A Three-Helix Minibinder on the Strand Face of a Cupin Domain Protein

The target is a cupin domain protein from Gimesia, shown here as a sequence that may be one domain of it. Cupins are built around a barrel of beta strands, and the site considered here lies mostly on strands, with a few loop residues at its edge. It poses a mixed chemical problem. Greasy side chains, aromatic and aliphatic, sit beside arginines, a histidine and a glutamate, and exposed backbone offers further hydrogen bonds. A binder must cover the first without stranding the second.

The binder is a minibinder of 75 residues with three helices. Every structure and every verdict on binding below is computed from a modeled interface, not measured at the bench.

Target sequence: MDKEPQPLSDASHLYEVERTQFHAQRPGFRIIELQISPTQSVPWHYHNHIQDTFYVIEGALKIYVQDPEEEITLAAGETFSVRPRRPHLVTNAGTTSTTFLVLQGIGEYDFVPLNEHGQ
Starting binder sequence: MKLTEEQIEALGEALQKFVKQNREAFKEFFKEDPKQLDKILERLEKRLGMPYKGGWKAVLKKLKDIAENPIDPKQ

This is the structural model for those sequences.
Amino acid sequence: MDKEPQPLSDASHLYEVERTQFHAQRPGFRIIELQISPTQSVPWHYHNHIQDTFYVIEGALKIYVQDPEEEITLAAGETFSVRPRRPHLVTNAGTTSTTFLVLQGIGEYDFVPLNEHGQ
Amino acid sequence: MKLTEEQIEALGEALQKFVKQNREAFKEFFKEDPKQLDKILERLEKRLGMPYKGGWKAVLKKLKDIAENPIDPKQ
């Protein structure tokens, strides 16, 4: 009954996606391609040291962030960046699969999961 | 099915913004292995089917300029 956020070095077991591909995976810098269905998401989380930059290849993303609360929709070719320690939830904004890149770094990767309310 | 040239160039702009927002960390990262950025950009070019190759070379030059100078290069 204590839910403490624990920094993880690998979050692949925490959510399901249709496809994952690393274009770069180096100490301090990752570029990941993800494909998610309309019902899949990257759950609420933050990173302690790295910035996420999202770039949509096909489909559309809807990204929810906190501090402050915002809702951002990205179409193909659009980007959005989330600073370290800013909670975010990444969802598919459309009715078909969405494929996107996440540029992650520069710094030590971690993943701090949050609950359904971003806490 | 394929991104337009403008959409592909937007990725280059996003990379530049990403590096500018993380300038000091990027400088240290780039000093340790200066060729790794070339390889990453080459892989992205292949993945995206780049219709405008000159754009990625310009991005690479700008990113290297940021890494080689302690002060941001002029626009």

In the starting model, helix 1 of the binder lays Leu11, Leu15 and Phe18 against the target's Tyr55, Leu101, Leu103 and Phe29. Helix 2 meets the target's Phe29 and Ile106. Helix 3 brings Arg47 to the target's Glu33 as a salt bridge and Leu48 to its Ile57. Each mutant below is built on the running best and replaces it only if predicted to bind better.

1. The first mutant carries F18N in helix 1 and L48F in helix 3. In the starting design, binder Phe18 lies against the target's Phe29, Gln104, Gly105 and Ile106, and Leu48 against its Ile57. With F18N and L48F in place, predicted binding to the target is weaker than for the running best, which stays unchanged. The model does not settle on a reliable placement, so the new contacts cannot be read. A likely factor is that polar asparagine is a poor partner for Phe29 and Ile106, though L48F may share the blame.

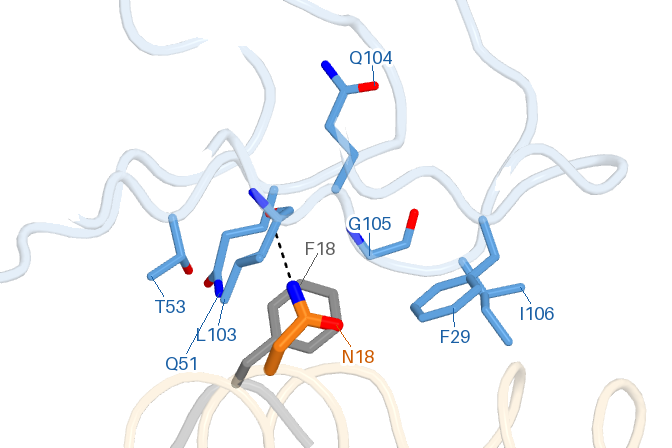
Close-up of F18N, with the old side chain in gray, the new one in orange, and target residues including Phe29, Leu103 and Ile106 in blue. Throughout, dashed lines are the polar contacts of just the one model drawn; the text counts only contacts that most of the models share.

2. The next mutant combines L11F in helix 1 with F29M in helix 2. Binder Leu11 touches the target's Tyr55 and Leu101; binder Phe29 touches the target's own Phe29. Against the target, the L11F and F29M mutant is predicted to perform better than the running best, and both mutations are carried forward. Phe11 now reaches Leu103 as well. Met29 contacts the target's Arg26, Phe29 and Ile106, and its backbone hydrogen-bonds to Arg26, as does the side chain of binder Gln36. The broader nonpolar contact probably helps, but the two mutations are not separated.

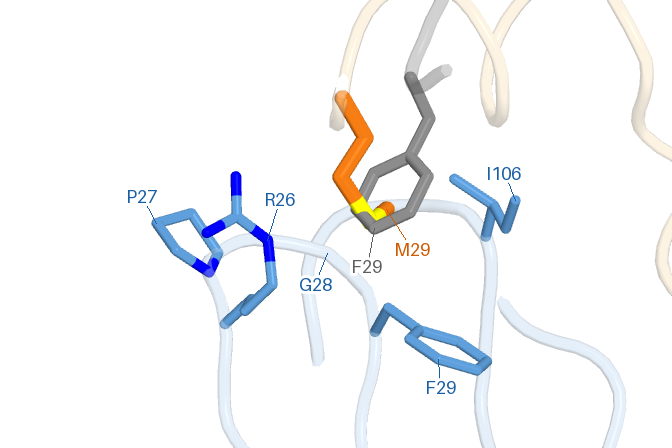
Close-up of F29M beside the target's Arg26, Phe29 and Ile106.

3. Two neighbors in helix 1 change together: A10G and F11L. Ala10 makes slight contact with the target's Tyr55 and Gly77, while Phe11 covers Tyr55, Leu101 and Leu103. Helix 1 A10G and F11L in the binder: the pair is predicted to weaken binding to the target greatly, and the running best stands. Leu11 keeps only Tyr55, Gly10 has no lasting contact, and binder Leu44 loses the target's Ile31. The smaller side chains probably leave nonpolar surface uncovered; glycine may also loosen the helix.

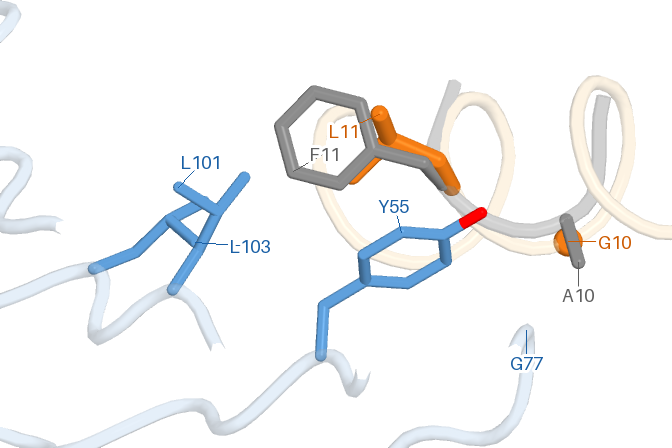
Close-up of F11L and A10G beside the target's Tyr55, Gly77, Leu101 and Leu103.

4. This mutant has N22G in the loop after helix 1 and L48I in helix 3. Asn22 rests on the target's Ile106, and Leu48 on its Ile57. With N22G and L48I in place, predicted binding to the target is far weaker than for the running best, which is retained. Gly22 only grazes Ile106, Ile48 leaves Ile57 for a slight touch on Tyr55, and Gln36 loses its hydrogen bond to the target's Arg26. Leucine and isoleucine are similarly greasy, so at position 48 side-chain shape may matter, if that mutation is responsible.

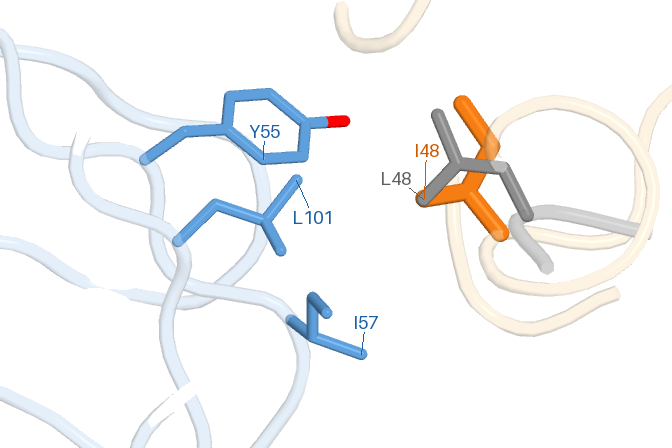
Close-up of L48I beside the target's Tyr55, Ile57 and Leu101.

5. Here F11Y in helix 1 joins L48R in helix 3. Phe11 covers the target's Tyr55, Leu101 and Leu103; Leu48 covers its Ile57. Against the target, the F11Y and L48R mutant is predicted to perform far worse than the running best, which is kept. No trustworthy pose emerges, so any new contacts stay unknown. The plausible difficulty is polarity: a hydroxyl arrives near two leucines and a positive charge near an isoleucine.

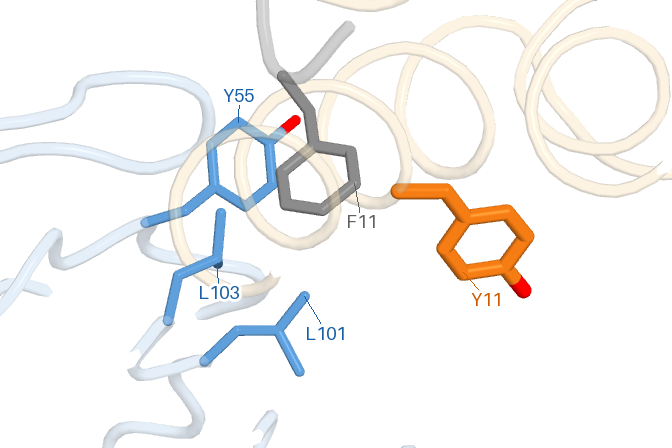
Close-up of F11Y, laid onto the earlier design's pose, beside the target's Tyr55, Leu101 and Leu103.

6. Two phenylalanines are replaced, by F18T in helix 1 and F30I in helix 2. Phe18 touches the target's Phe29, Gly105 and Ile106, and Phe30 touches its Arg26. Helix 1 F18T and helix 2 F30I in the binder: the pair is predicted to leave binding to the target about as it is, and the running best is not replaced. Thr18 contacts Leu103, while Ile30 has no steady partner. Elsewhere, binder Asp33 forms a salt bridge with Arg26 and Leu15 reaches the target's Phe29. These gains may offset the lost aromatic contact.

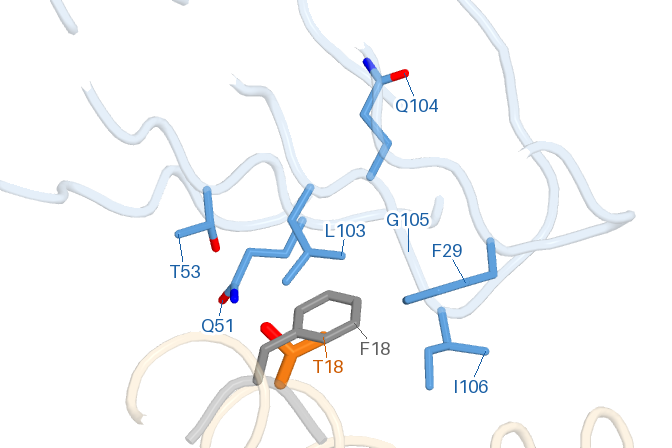
Close-up of F18T beside target residues including Phe29, Thr53, Leu103 and Ile106.

7. The mutations are M1S at the start of the chain and I40F in helix 3. Met1 lies on the target's Ile57, and Ile40 on its Ala24. With M1S and I40F in place, predicted binding to the target is much weaker than for the running best, which remains. The interface is not modeled with confidence, so no new contacts can be assigned. The bulk of phenylalanine may suit the space by Ala24 poorly, but M1S also removes nonpolar surface.

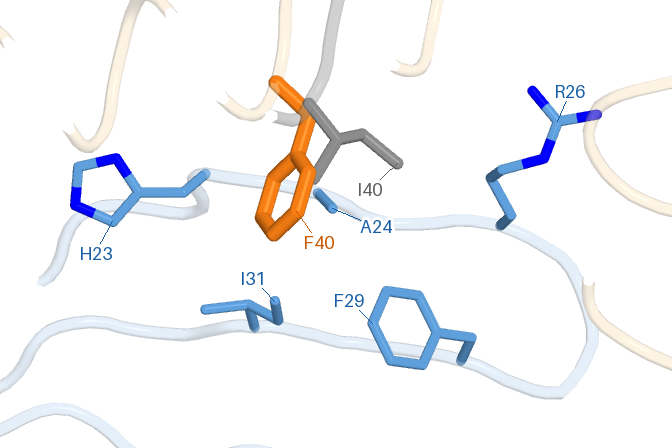
Close-up of I40F beside the target's His23, Ala24, Arg26, Phe29 and Ile31.

8. Four mutations arrive at once: F11L and A14V in helix 1, Q36K and R47I in helix 3. Phe11 covers the target's Tyr55, Leu101 and Leu103, and Ala14 its Thr79. Gln36 hydrogen-bonds to Arg26, and Arg47 forms a salt bridge with Glu33. Against the target, this quadruple mutant is predicted to perform far worse than the running best, which carries on. Its placement is too uncertain to read. Charge offers a plausible reason: Lys36 would face the positive Arg26, and Ile47 cannot pair with Glu33.

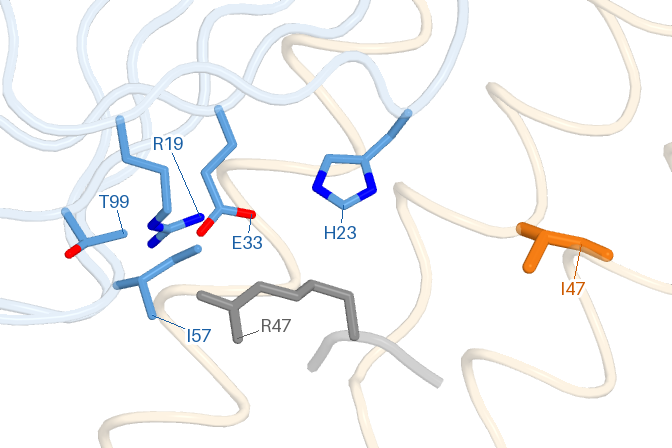
Close-up of R47I, laid onto the earlier design's pose, beside the target's Arg19, His23, Glu33, Ile57 and Thr99.

9. This mutant pairs E13K in helix 1 with N22D in the following loop. Glu13 has no steady contact with the target; Asn22 rests on its Ile106. Helix 1 E13K and loop N22D in the binder: the pair is predicted to strengthen binding to the target, and both mutations are carried forward. Lys13 still touches nothing steadily, and Asp22 only skims Ile106. The side chain of binder Gln21 now hydrogen-bonds to the backbone of Gly105, and binder Phe30 meets the target's Phe29, but Phe11, Ala25 and Phe26 each lose a contact. The contacts do not clearly explain the gain.

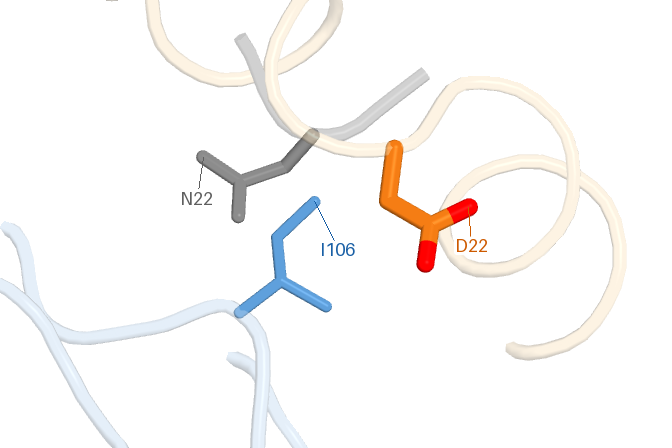
Close-up of N22D beside the target's Ile106.

10. M1G is combined with D22N, which restores the earlier asparagine. Met1 touches the target's Ile57 and Glu58, and Asp22 skims Ile106. With M1G and D22N in place, predicted binding to the target is weaker than for the running best, so Met1 and Asp22 stay. Gly1 makes no steady contact. Asn22, Ala25 and Phe26 of the binder all settle on Ile106, yet Gln21 loses its hydrogen bond to Gly105. That loss may contribute, but neither mutation is isolated.

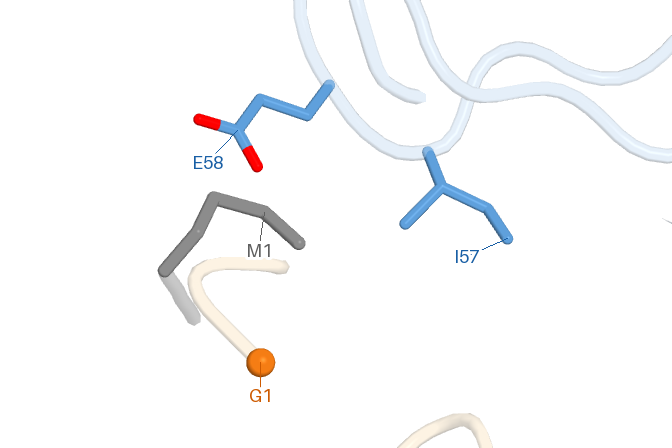
Close-up of M1G beside the target's Ile57 and Glu58.

11. F18I in helix 1 accompanies M29A in helix 2. Phe18 spans the target's Phe29, Leu103, Gln104, Gly105 and Ile106; Met29 touches Gly28, Phe29 and Ile106, with a backbone hydrogen bond to Arg26. Against the target, the F18I and M29A mutant is predicted to perform worse than the running best, which holds. Ile18 keeps Leu103 and Ile106, and Ala29 keeps only the backbone hydrogen bond. Both side chains are smaller, so reduced nonpolar cover is the likely reason.

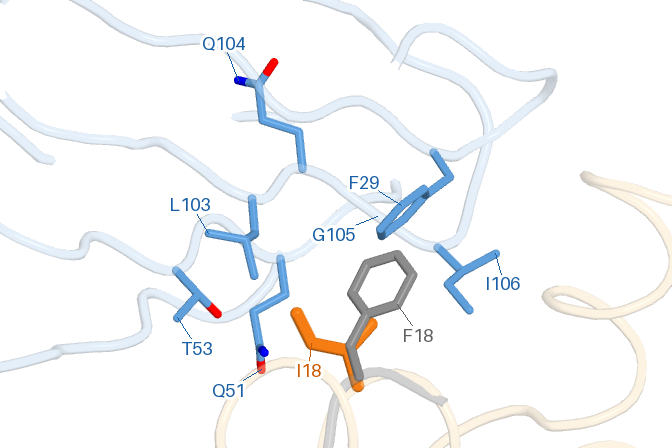
Close-up of F18I beside target residues including Phe29, Leu103, Gln104 and Ile106.

12. Q21K in helix 1 and L48Q in helix 3 are tried together. The Gln21 side chain hydrogen-bonds to the backbone of the target's Gly105 and Ile106, and Leu48 lies on its Ile57. Helix 1 Q21K and helix 3 L48Q in the binder: the pair is predicted to weaken binding to the target severely, and the running best is unchanged. The model gives no dependable pose. Polar Gln48 is probably a poor match for Ile57, though Q21K may also contribute.

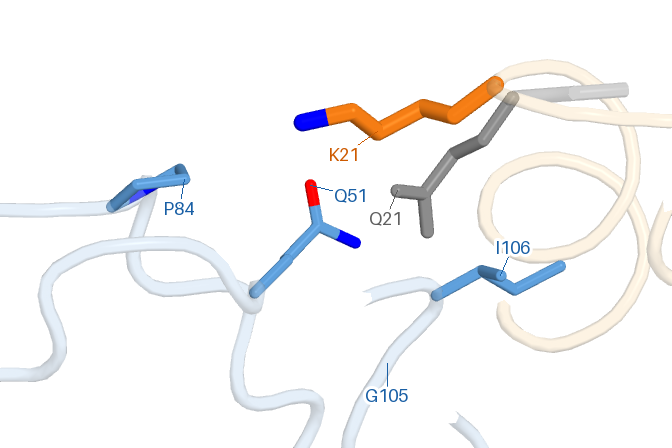
Close-up of Q21K beside the target's Gln51, Pro84, Gly105 and Ile106.

13. Four mutations are made: M1G at the chain start, and A10V, G12A and Q16V in helix 1. Met1 touches the target's Ile57 and Glu58, Ala10 grazes Tyr55 and Gly77, and Gly12 and Gln16 have no steady contact. With all four in place, predicted binding to the target is stronger than for the running best, and all four are carried forward. Val10 now rests on Tyr55 and Thr79, and Phe11 regains Leu103. Gly1, Ala12 and Val16 touch nothing steadily. Added nonpolar surface at position 10 may help, but the credit cannot be divided.

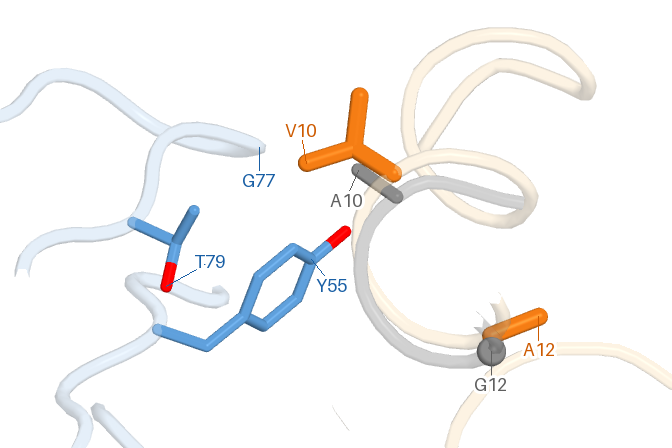
Close-up of A10V and G12A beside the target's Tyr55, Gly77 and Thr79.

14. Helix 1 receives I8Y and F11Q. Ile8 grazes the target's Tyr55, while Phe11 covers Tyr55, Leu101 and Leu103. Against the target, the I8Y and F11Q mutant is predicted to perform far worse than the running best, which is retained. The new side chains cannot be placed reliably. Glutamine is polar and lacks an aromatic ring, so it probably serves poorly beside the two leucines; the share due to I8Y is unknown.

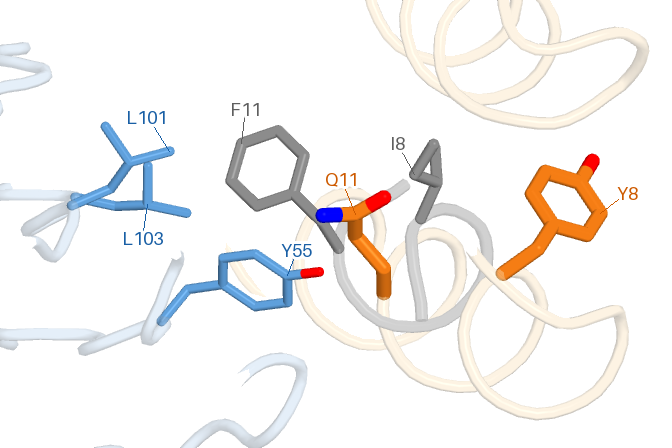
Close-up of F11Q and I8Y, laid onto the earlier design's pose, beside the target's Tyr55, Leu101 and Leu103.

15. The pair is Q21E in helix 1 and F30Y in helix 2. Gln21 touches the target's Gln51 and hydrogen-bonds through its side chain to the backbone of Gly105; Phe30 touches Arg26 and Phe29. Helix 1 Q21E and helix 2 F30Y in the binder: the pair is predicted to leave binding to the target about as it is, and the running best is not replaced. Glu21 barely meets Gln51, and Tyr30 has no steady contact. Phe18 and Ala25 of the binder gain Ile106, which may compensate.

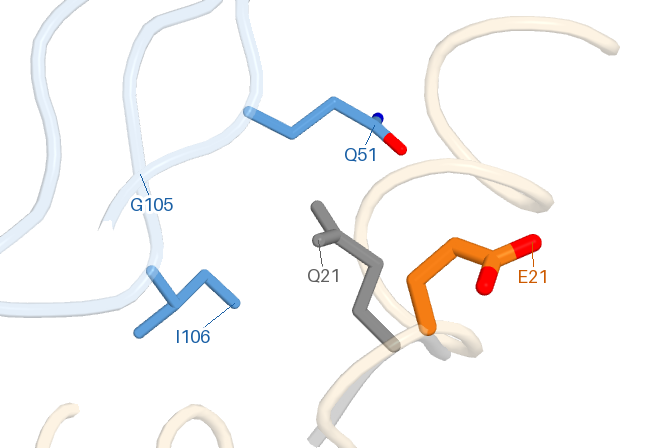
Close-up of Q21E beside the target's Gln51, Gly105 and Ile106.

16. F18L in helix 1 is paired with L44F in helix 3. Phe18 touches the target's Phe29, Thr53, Leu103, Gln104 and Gly105; Leu44 touches His23 and Ile31. With F18L and L44F in place, predicted binding to the target is far weaker than for the running best, which stands. Leu18 retains Phe29, Leu103 and Gly105 and adds Ile106, while Phe44 adds Leu101. Gln21, however, loses Gln51 and its hydrogen bond to Gly105. The contacts alone do not fully account for so large a drop.

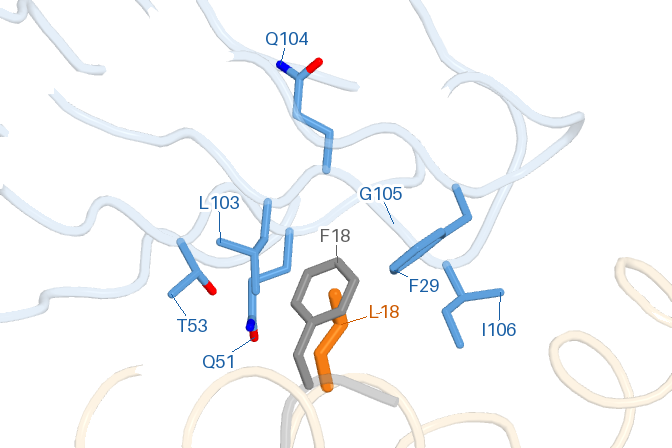
Close-up of F18L beside target residues including Phe29, Thr53, Leu103 and Gly105.

The overall best is therefore the mutant of paragraph 13, which unites L11F, F29M, E13K, N22D, M1G, A10V, G12A and Q16V. It is predicted to bind far better than the starting design, with a confidently modeled interface.

Final binder sequence: GKLTEEQIEVFAKALVKFVKQDREAFKEMFKEDPKQLDKILERLEKRLGMPYKGGWKAVLKKLKDIAENPIDPKQ

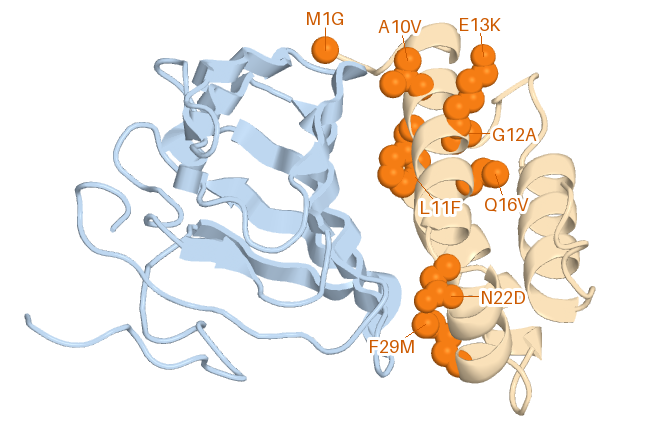
The whole final complex, with the target in pale blue, the binder in pale orange, and the side chains that differ from the start as orange spheres.

What this target wants from a binder, as far as the predictions go, is a greasy core framed by well-placed polar groups. Position 11 favors phenylalanine, over Tyr55, Leu101 and Leu103 of the target: every mutant with leucine, tyrosine or glutamine there falls far behind, though always with a partner mutation. Position 48 favors leucine near Ile57; phenylalanine, isoleucine, arginine and glutamine all appear in weaker mutants, again never alone. Valine at 10 and methionine at 29 belong to improved combinations, and both add nonpolar contact.

Position 18 favors phenylalanine less strictly. Asparagine, isoleucine and leucine accompany losses, but threonine, paired with F30I, costs little. Position 30 also looks tolerant. At the edge, glutamine at 21 can hydrogen-bond to the target's backbone; glutamate there is tolerated in its one pairing, while lysine appears in a much weaker mutant. Aspartate at 22 is favored over asparagine and glycine in the combinations tried, for reasons the contacts leave open. Position 1 gives mixed evidence, since glycine appears in both a weaker and a stronger mutant.

On helix 3, the predictions favor keeping Arg47 opposite Glu33 and Gln36 near Arg26, though each was changed only once, in the same crowded mutant. The things to avoid are polar or charged side chains facing the target's leucines and isoleucines, a positive charge set against Arg26, and trimming of the large nonpolar side chains that cover the strands.